The starting design was a 74-residue minibinder that laid two helices across the strands and loops of its target, a FimD/PapC C-terminal domain-containing protein from Klebsiella pneumoniae. All structures and effects described here are model-based predictions, and none has been checked by experiment.

Target sequence: KLESLPVRANYAGNIGRRALIQLEMPGDKPVPYGSTVTIKNSANTQANIVSDEGMVYLSGLQDSGELLVLWGQRQDQRCNATYQLLPTQGSLTTSKAICR

Starting binder sequence: SFDEEDIEIYIKLLKILKRMLDKLEEMLRRYEENGDDDDDDDDDEWRRKQIRLIKKQIEQIEEAIAEVEEKLAD

Predicted starting complex, target first:
């Protein structure tokens, strides 16, 4: 018997883990404000926008994986990052990743 | 009393989320203001996509803020 039908639509967004990831490039350069981030090899194809200080909020993450970061169409306007999330009981965590 | 390290972690998360929300709302306002005067074909499609992404992220961050505030109230 159905108790609450809208709950299924909301739970589709909770399959993966969520994190605030701080993205830095080598030489302590921040990833540009407004860059887009996508999760490689993920069914979730939504791009996310980098805020200031290289900070981006991501959902649908696994315990580790790769991100593609773009701020232009040229080959020197992108970088790749590997993220690693600690085992945790919470639904939201923080991590740092080097984007090169 | 309840674990103070958990409270500090949630307070720090809340501060980060609220700062990101403020910055995304500022970015959204800039994109929407620039689109009002001139309607170029390619730039408008890209701008509309960015606006959709920013709005969706704002909703996601607002939900995260509400979740963290609920945990702090417990």
């Amino acid at each position: 018997k159905l108790e609450s039908l809208p709950v299924r639509a909301n739970y589709a967004g909770n399959i993966g883990r969520r994190a605030l990831i701080q993205l830095e490039m080598p030489g302590d350069k921040p990833v540009p404000y407004g860059s887009t981030v996508t999760i490689k090899n993920s069914a979730n194809t939504q791009a996310n926008i980098v805020s200031d200080e290289g900070m981006v909020y991501l959902s649908g993450l696994q315990d580790s994986g790769e991100l593609l970061v773009l701020w232009g169409q040229r080959q020197d306007q992108r970088c790749n990052a590997t993220y690693q999330l600690l085992p945790t009981q919470g639904s939201l965590t923080t991590s740092k990743a080097i984007c090169r | 009393s309840f674990d103070e390290e958990d409270i500090e972690i949630y307070i720090k998360l809340l501060k980060i989320l609220k700062r990101m929300l403020d910055k995304l709302e500022e970015m959204l306002r800039r994109y929407e203001e620039n689109g009002d005067d001139d309607d170029d074909d390619d730039d408008d499609e890209w701008r509309r996509k960015q606006i959709r992404l920013i709005k969706k992220q704002i909703e996601q961050i607002e939900e995260a803020i509400a979740e963290v505030e609920e945990k702090l109230a417990d």

The binder's first helix set Ile16, Leu17, Met20, Leu24 and Met27 against a largely hydrophobic surface that included target Leu20, Ile49, Met55 and Tyr57. Its Arg19 reached the acidic target pair Asp52 and Glu53. The second helix ran from target Gln46 and Ile49 past Tyr57 to Arg18. Mutations below always refer to the binder, and each round began from the current lead, initially this design.

## Round 1: positions 16 and 19

The mutations p.Ile16Thr/p.Arg19Glu changed an isoleucine resting on target Leu20 and Met55 and an arginine salt-bridged to target Asp52 and Glu53. Computed binding went down, and the pair was dropped.

Thr16 reached only target Leu20, Glu19 found no lasting partner, and binder Lys23 lost its hydrogen bond to the target Tyr33 backbone. Placing a negative charge beside an acidic patch probably hurt, though the smaller threonine may have contributed.

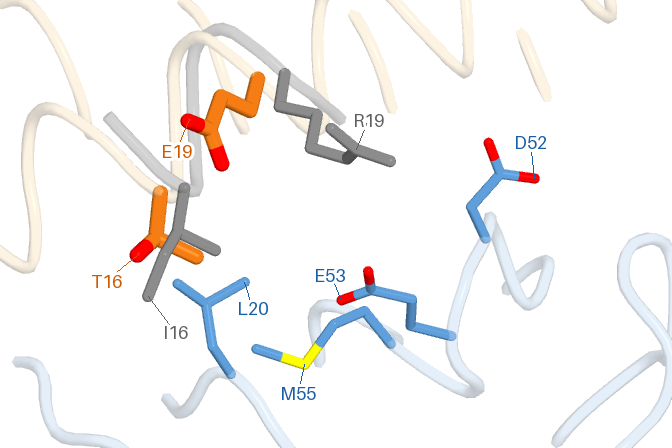
The mutations p.Ile16Thr/p.Arg19Glu near target Leu20, Asp52, Glu53 and Met55, with old side chains gray, new ones orange and target residues blue. The close-ups each come from a single predicted structure, whose polar contacts are dashed; the description keeps to bonds found in a majority of the models.

## Round 2: positions 17 and 57

Binder Leu17 lay against target Leu20, Tyr57 and Leu92, while Gln57 met target Asn48 and hydrogen-bonded to the Ile49 backbone. With p.Leu17Glu/p.Gln57Phe, the modelled interface deteriorated sharply, and the lead was unchanged.

The binder could no longer be placed reliably. Either mutation could be responsible: glutamate brought charge to a hydrophobic patch, and phenylalanine's side chain could not replace the hydrogen bond.

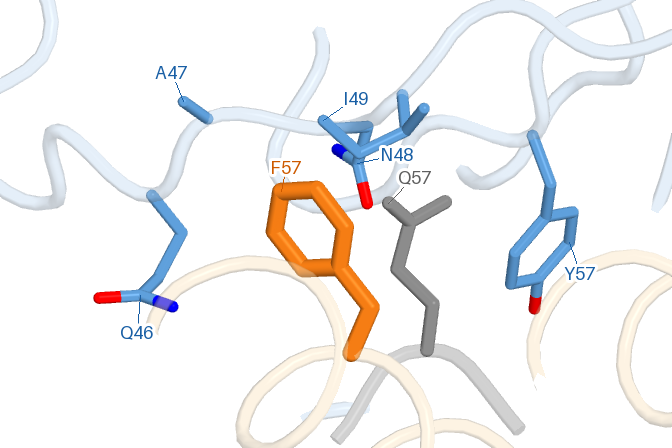
The mutation p.Gln57Phe beside target Gln46, Ala47, Asn48, Ile49 and Tyr57.

## Round 3: positions 20 and 56

Next came p.Met20Leu/p.Lys56Glu. The methionine spanned target Leu20, Ser51, Met55, Val56 and Tyr57, and the lysine leaned on target Gln46. Computed binding held roughly steady, so neither mutation was kept.

The new leucine retained target Ser51 and Tyr57, and Glu56 only grazed Gln46. Binder Lys23 gained a salt bridge to target Asp52 as Arg19 lost the one to Glu53. A similarly sized hydrophobic residue apparently sufficed at position 20.

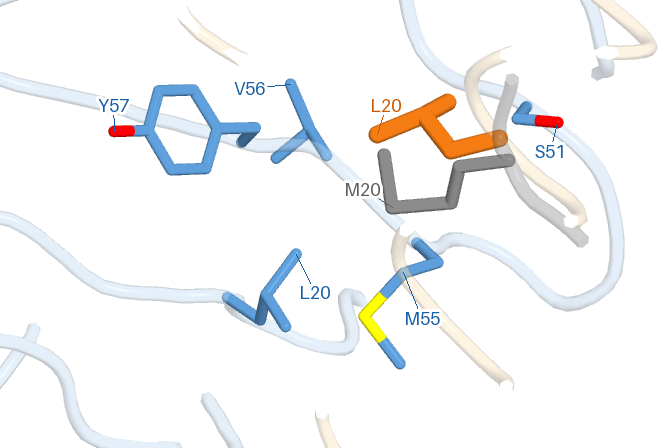
The mutation p.Met20Leu among target Leu20, Ser51, Met55, Val56 and Tyr57.

## Round 4: positions 56 and 67

In p.Lys56Thr/p.Glu67Leu, the binder gave up the lysine beside target Gln46 and the glutamate paired with target Arg18. The modelled interface was about as good as before, and the lead stayed.

Thr56 made no persistent contact, Leu67 skimmed target Arg18 and Ser91, and binder Leu17 slipped off target Tyr57. The original contacts seemed dispensable, perhaps because water competes well for exposed polar groups.

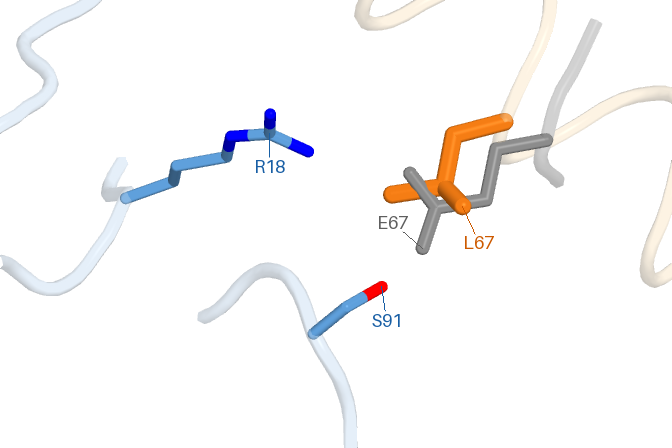
The mutation p.Glu67Leu near target Arg18 and Ser91.

## Round 5: positions 50 and 60

Binder Gln50 brushed target Thr36 and Ile49, and Gln60 rested on target Tyr57. Introducing p.Gln50Leu/p.Gln60Asn left computed binding essentially unchanged, and the pair was set aside.

Leu50 made only glancing contact with target Ile49. Asn60 kept target Tyr57 and hydrogen-bonded to Tyr11, but a new hydrogen bond may only repay the cost of displacing water.

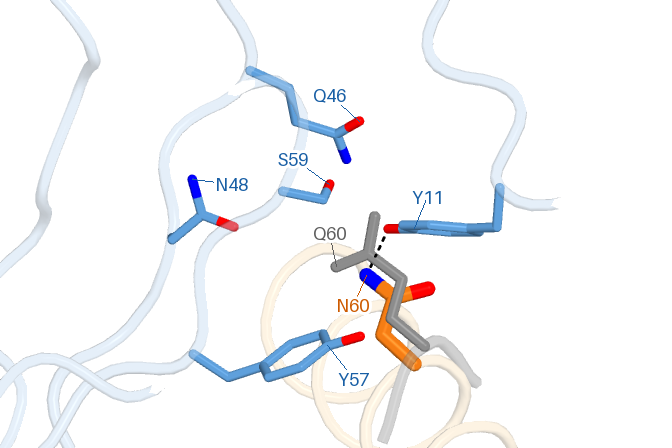
The mutation p.Gln60Asn with target Tyr11, Gln46, Asn48, Tyr57 and Ser59.

## Round 6: positions 16, 19 and 61

The combination p.Ile16Arg/p.Arg19Glu/p.Ile61Ala altered the binder's contacts with target Leu20 and Met55, the acidic pair, and Tyr57, respectively. The modelled interface deteriorated, and the variant was discarded.

Arg16 kept the isoleucine's partners and added a salt bridge to target Glu53, while binder Lys23 paired with Asp52. However, Glu19 and Ala61 were disengaged, and binder Leu17 and Met20 lost target Leu20 and Met55, respectively. The new bridges apparently could not offset the charge reversal and lost packing.

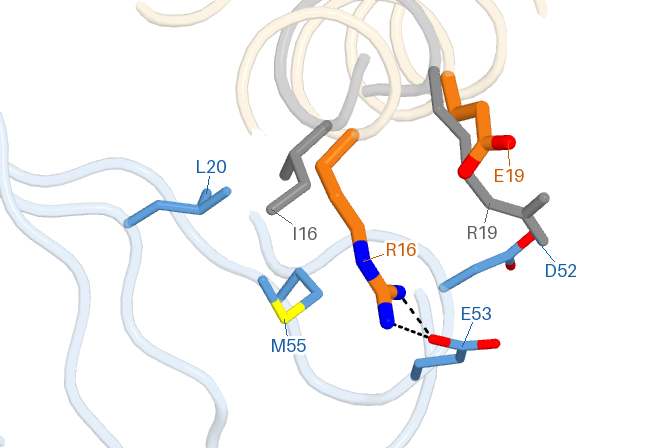
The mutations p.Ile16Arg/p.Arg19Glu beside target Leu20, Asp52, Glu53 and Met55.

## Round 7: positions 23 and 67

Binder Lys23 touched target Asp52 and made a backbone hydrogen bond with Tyr33, while Glu67 paired with target Arg18. After p.Lys23His/p.Glu67Trp, computed binding went down, leaving the lead in place.

His23 touched target Tyr33 without the hydrogen bond, Trp67 lay on Ser91, and binder Lys56 left Gln46. Since removing the Arg18 bridge had been tolerated in round 4, the lost lysine or tryptophan's bulk was the likelier cause.

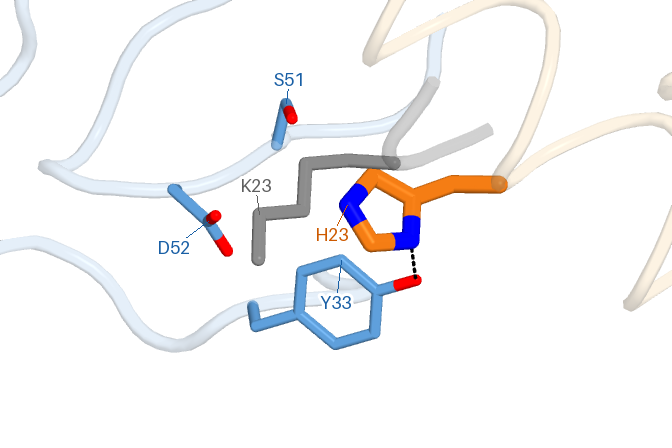
The mutation p.Lys23His near target Tyr33, Ser51 and Asp52.

## Round 8: positions 15 and 60

The pair p.Lys15Arg/p.Gln60Pro replaced a lysine with no regular target partner and the glutamine on target Tyr57. Computed binding hardly moved, and neither was adopted.

Arg15 remained unengaged, and Pro60 just skimmed target Tyr57. Proline usually disrupts helices, and the contacts did not explain this tolerance.

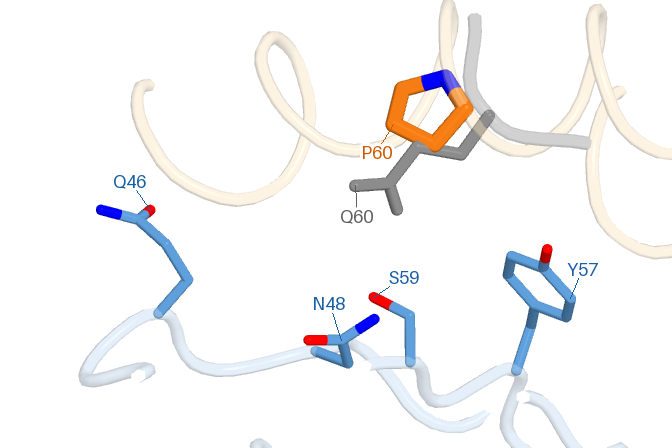
The mutation p.Gln60Pro with target Gln46, Asn48, Tyr57 and Ser59.

## Round 9: positions 13 and 53

Binder Leu13 only grazed target Leu20, Leu92 and Thr94, whereas Leu53 sat on target Ala47 and Ile49. With p.Leu13Gln/p.Leu53Val, the modelled interface improved, and this variant became the current lead.

Gln13 settled against target Leu20 and Leu92 and hydrogen-bonded to the Leu92 backbone. Val53 kept the leucine's partners, while binder Lys23 lost target Asp52. An amide anchoring the target loop was a plausible explanation, although neither mutation was tried alone.

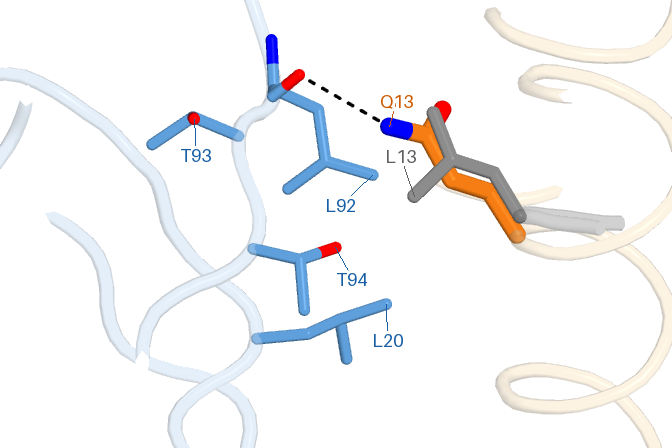
The mutation p.Leu13Gln beside target Leu20, Leu92, Thr93 and Thr94.

## Round 10: positions 27 and 50

In the current lead, Met27 touched target Tyr33 and Ile49, and Gln50 brushed Thr36. The mutations p.Met27Leu/p.Gln50Met were introduced together. Computed binding went up, and both were carried forward.

Leu27 lay against target Tyr33 with a backbone hydrogen bond, and Met50 rested on Thr36. Binder Ile54 reached target Ile49, while Lys23 traded its packing against Tyr33 for contact with Asp52. Closer hydrophobic packing at this end probably helped.

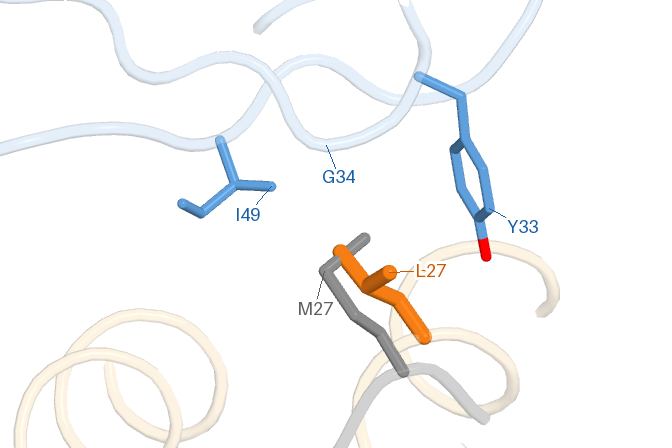
The mutation p.Met27Leu near target Tyr33, Gly34 and Ile49.

## Round 11: positions 2, 21 and 53

The set p.Phe2Leu/p.Leu21Ala/p.Val53Leu changed a loop residue and a first-helix residue, both without stable target contacts, and the valine on target Ala47 and Ile49. The modelled interface improved, making this the current lead.

Leu2 and Ala21 stayed unengaged, and the restored Leu53 touched only target Ile49. Binder Met20 gained a backbone hydrogen bond with target Ser51, and Lys56 bonded to Gln46. Meanwhile, binder Arg19 lost its bridge to target Glu53, and Gln60 its hydrogen bond to Gln46. The helices may have settled differently, but the contacts singled out no mutation.

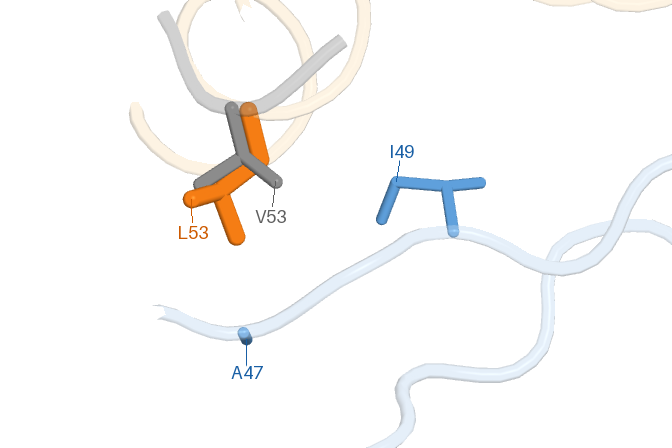
The mutation p.Val53Leu beside target Ala47 and Ile49.

## Round 12: positions 6 and 24

Binder Asp6 had no consistent target partner, and Leu24 lay on target Ile49 and Ser51. Computed binding went down with p.Asp6Tyr/p.Leu24Pro, which was not retained.

The binder shifted, bringing Tyr6 onto target Leu92, Thr93 and Thr94, with binder Ile7 and Tyr10 also engaging. Pro24 lost contact, binder Leu17 and Met20 left target Leu20, and Gln13 lost its hydrogen bond. Proline may have distorted the helix, or tyrosine may have drawn it out of position.

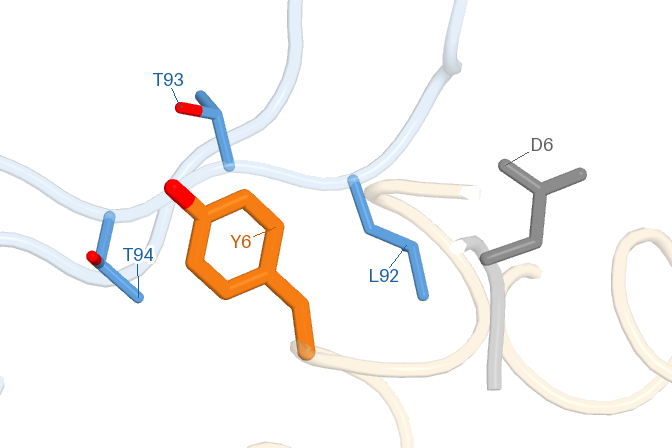
The mutation p.Asp6Tyr near target Leu92, Thr93 and Thr94, with the old binder overlaid on the new pose.

## Round 13: positions 19 and 23

The mutations p.Arg19His/p.Lys23Arg replaced the arginine salt-bridged to target Asp52 and the lysine touching Asp52 and bonded to Tyr33. The modelled interface was little changed, and the lead stood.

His19 hydrogen-bonded to target Asp52, while Arg23 formed a salt bridge with it and kept the Tyr33 backbone bond. Charge pairing seemed able to move one helical turn along.

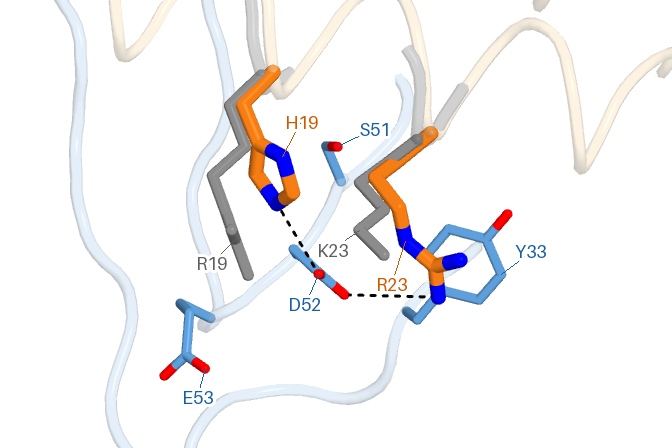
The mutations p.Arg19His/p.Lys23Arg with target Tyr33, Ser51, Asp52 and Glu53.

## Round 14: positions 19 and 53

With p.Arg19Leu/p.Leu53Gln, the binder exchanged the arginine paired with target Asp52 and the leucine on target Ile49. The modelled interface deteriorated, so both mutations were dropped.

Leu19 merely brushed target Ser51, and Gln53 still touched Ile49. Losing the salt bridge probably mattered, and a polar amide may have suited the isoleucine less well.

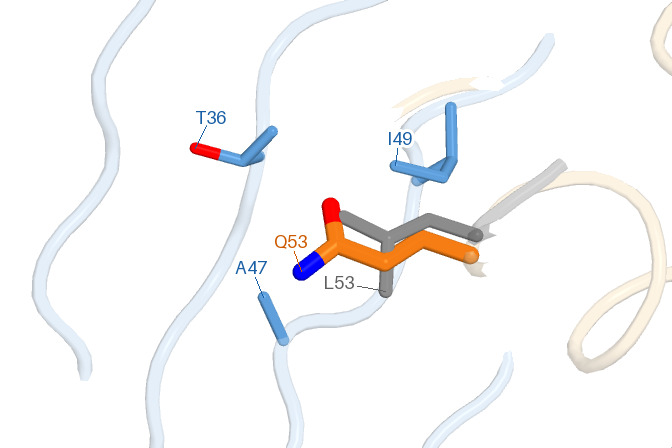
The mutation p.Leu53Gln near target Thr36, Ala47 and Ile49.

## Round 15: positions 6 and 20

The pair p.Asp6Gln/p.Met20Trp changed the unengaged aspartate and the central methionine, which lay among target Leu20, Ser51, Met55, Val56 and Tyr57. Computed binding went down steeply, and the variant was abandoned.

No dependable binding arrangement emerged. Leucine had been tolerated at position 20, so tryptophan was probably too bulky, although a role for Gln6 was not excluded.

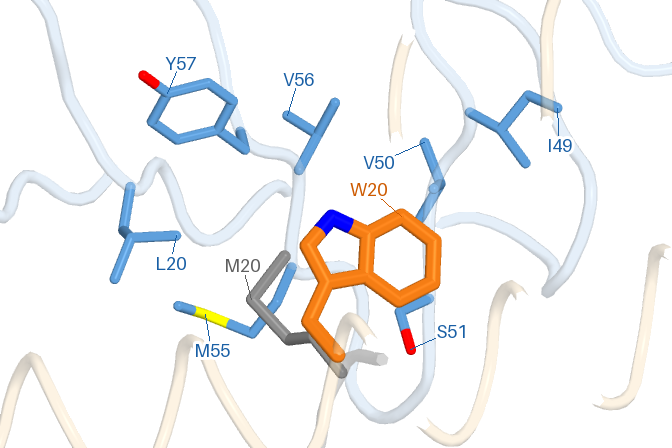
The mutation p.Met20Trp among target Leu20, Ile49, Val50, Ser51, Met55, Val56 and Tyr57.

## Round 16: positions 16 and 67

Binder Ile16 touched target Leu20 and Met55, and Glu67 paired with target Arg18. Under p.Ile16Met/p.Glu67Met, computed binding stayed about level, and the lead was kept.

Met16 retained only target Leu20, and Met67 lay along Arg18 and Ser91. Binder Gln57 gained packing against target Ile49 as Lys56 lost it against Gln46. The Arg18 salt bridge again appeared optional.

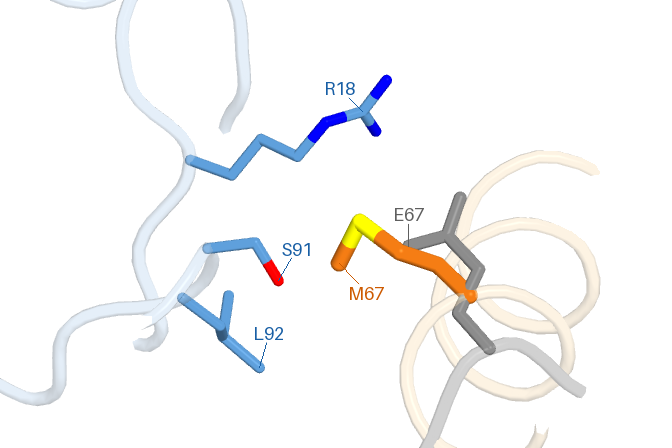
The mutation p.Glu67Met beside target Arg18, Ser91 and Leu92.

## The resulting design

The round 11 lead was the best overall, with a confidently modelled interface and predicted binding far above the start. It carried p.Phe2Leu/p.Leu13Gln/p.Leu21Ala/p.Met27Leu/p.Gln50Met, position 53 having returned to leucine.

Final binder sequence: SLDEEDIEIYIKQLKILKRMADKLEELLRRYEENGDDDDDDDDDEWRRKMIRLIKKQIEQIEEAIAEVEEKLAD

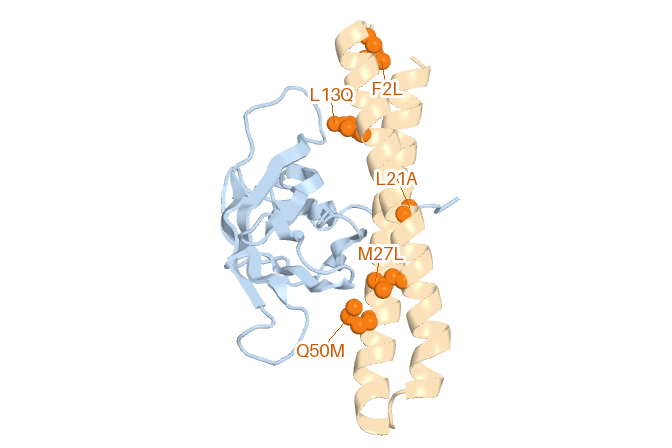
The whole final complex, with the target pale blue, the binder pale orange and side chains that differ from the start as orange spheres.

## What the predictions favored

The predictions favored a medium-sized hydrophobic residue at binder position 20, facing target Ser51 and Tyr57, with Ile16 and Leu17 covering target Leu20. Aliphatic side chains at binder positions 24, 53 and 54 suited target Ile49, as Ile61 did Tyr57. Binder Leu27 and Met50, gained together, extended this surface to target Tyr33 and Thr36.

Among polar contacts, the models favored binder Gln13 and Gln57 bonding to the backbone of target Leu92 and Ile49, respectively. Target Asp52 was best met by a positive charge from binder position 19 or 23, with a hydrogen-bonding partner at the other. Binder positions 56, 60 and 67 were more permissive.

The mutations to avoid, each judged only in combination, were glutamate or leucine at 19, glutamate at 17, tryptophan at 20, histidine at 23, proline at 24 and phenylalanine at 57. New contacts at the edge did not rescue predicted binding when the central packing was lost.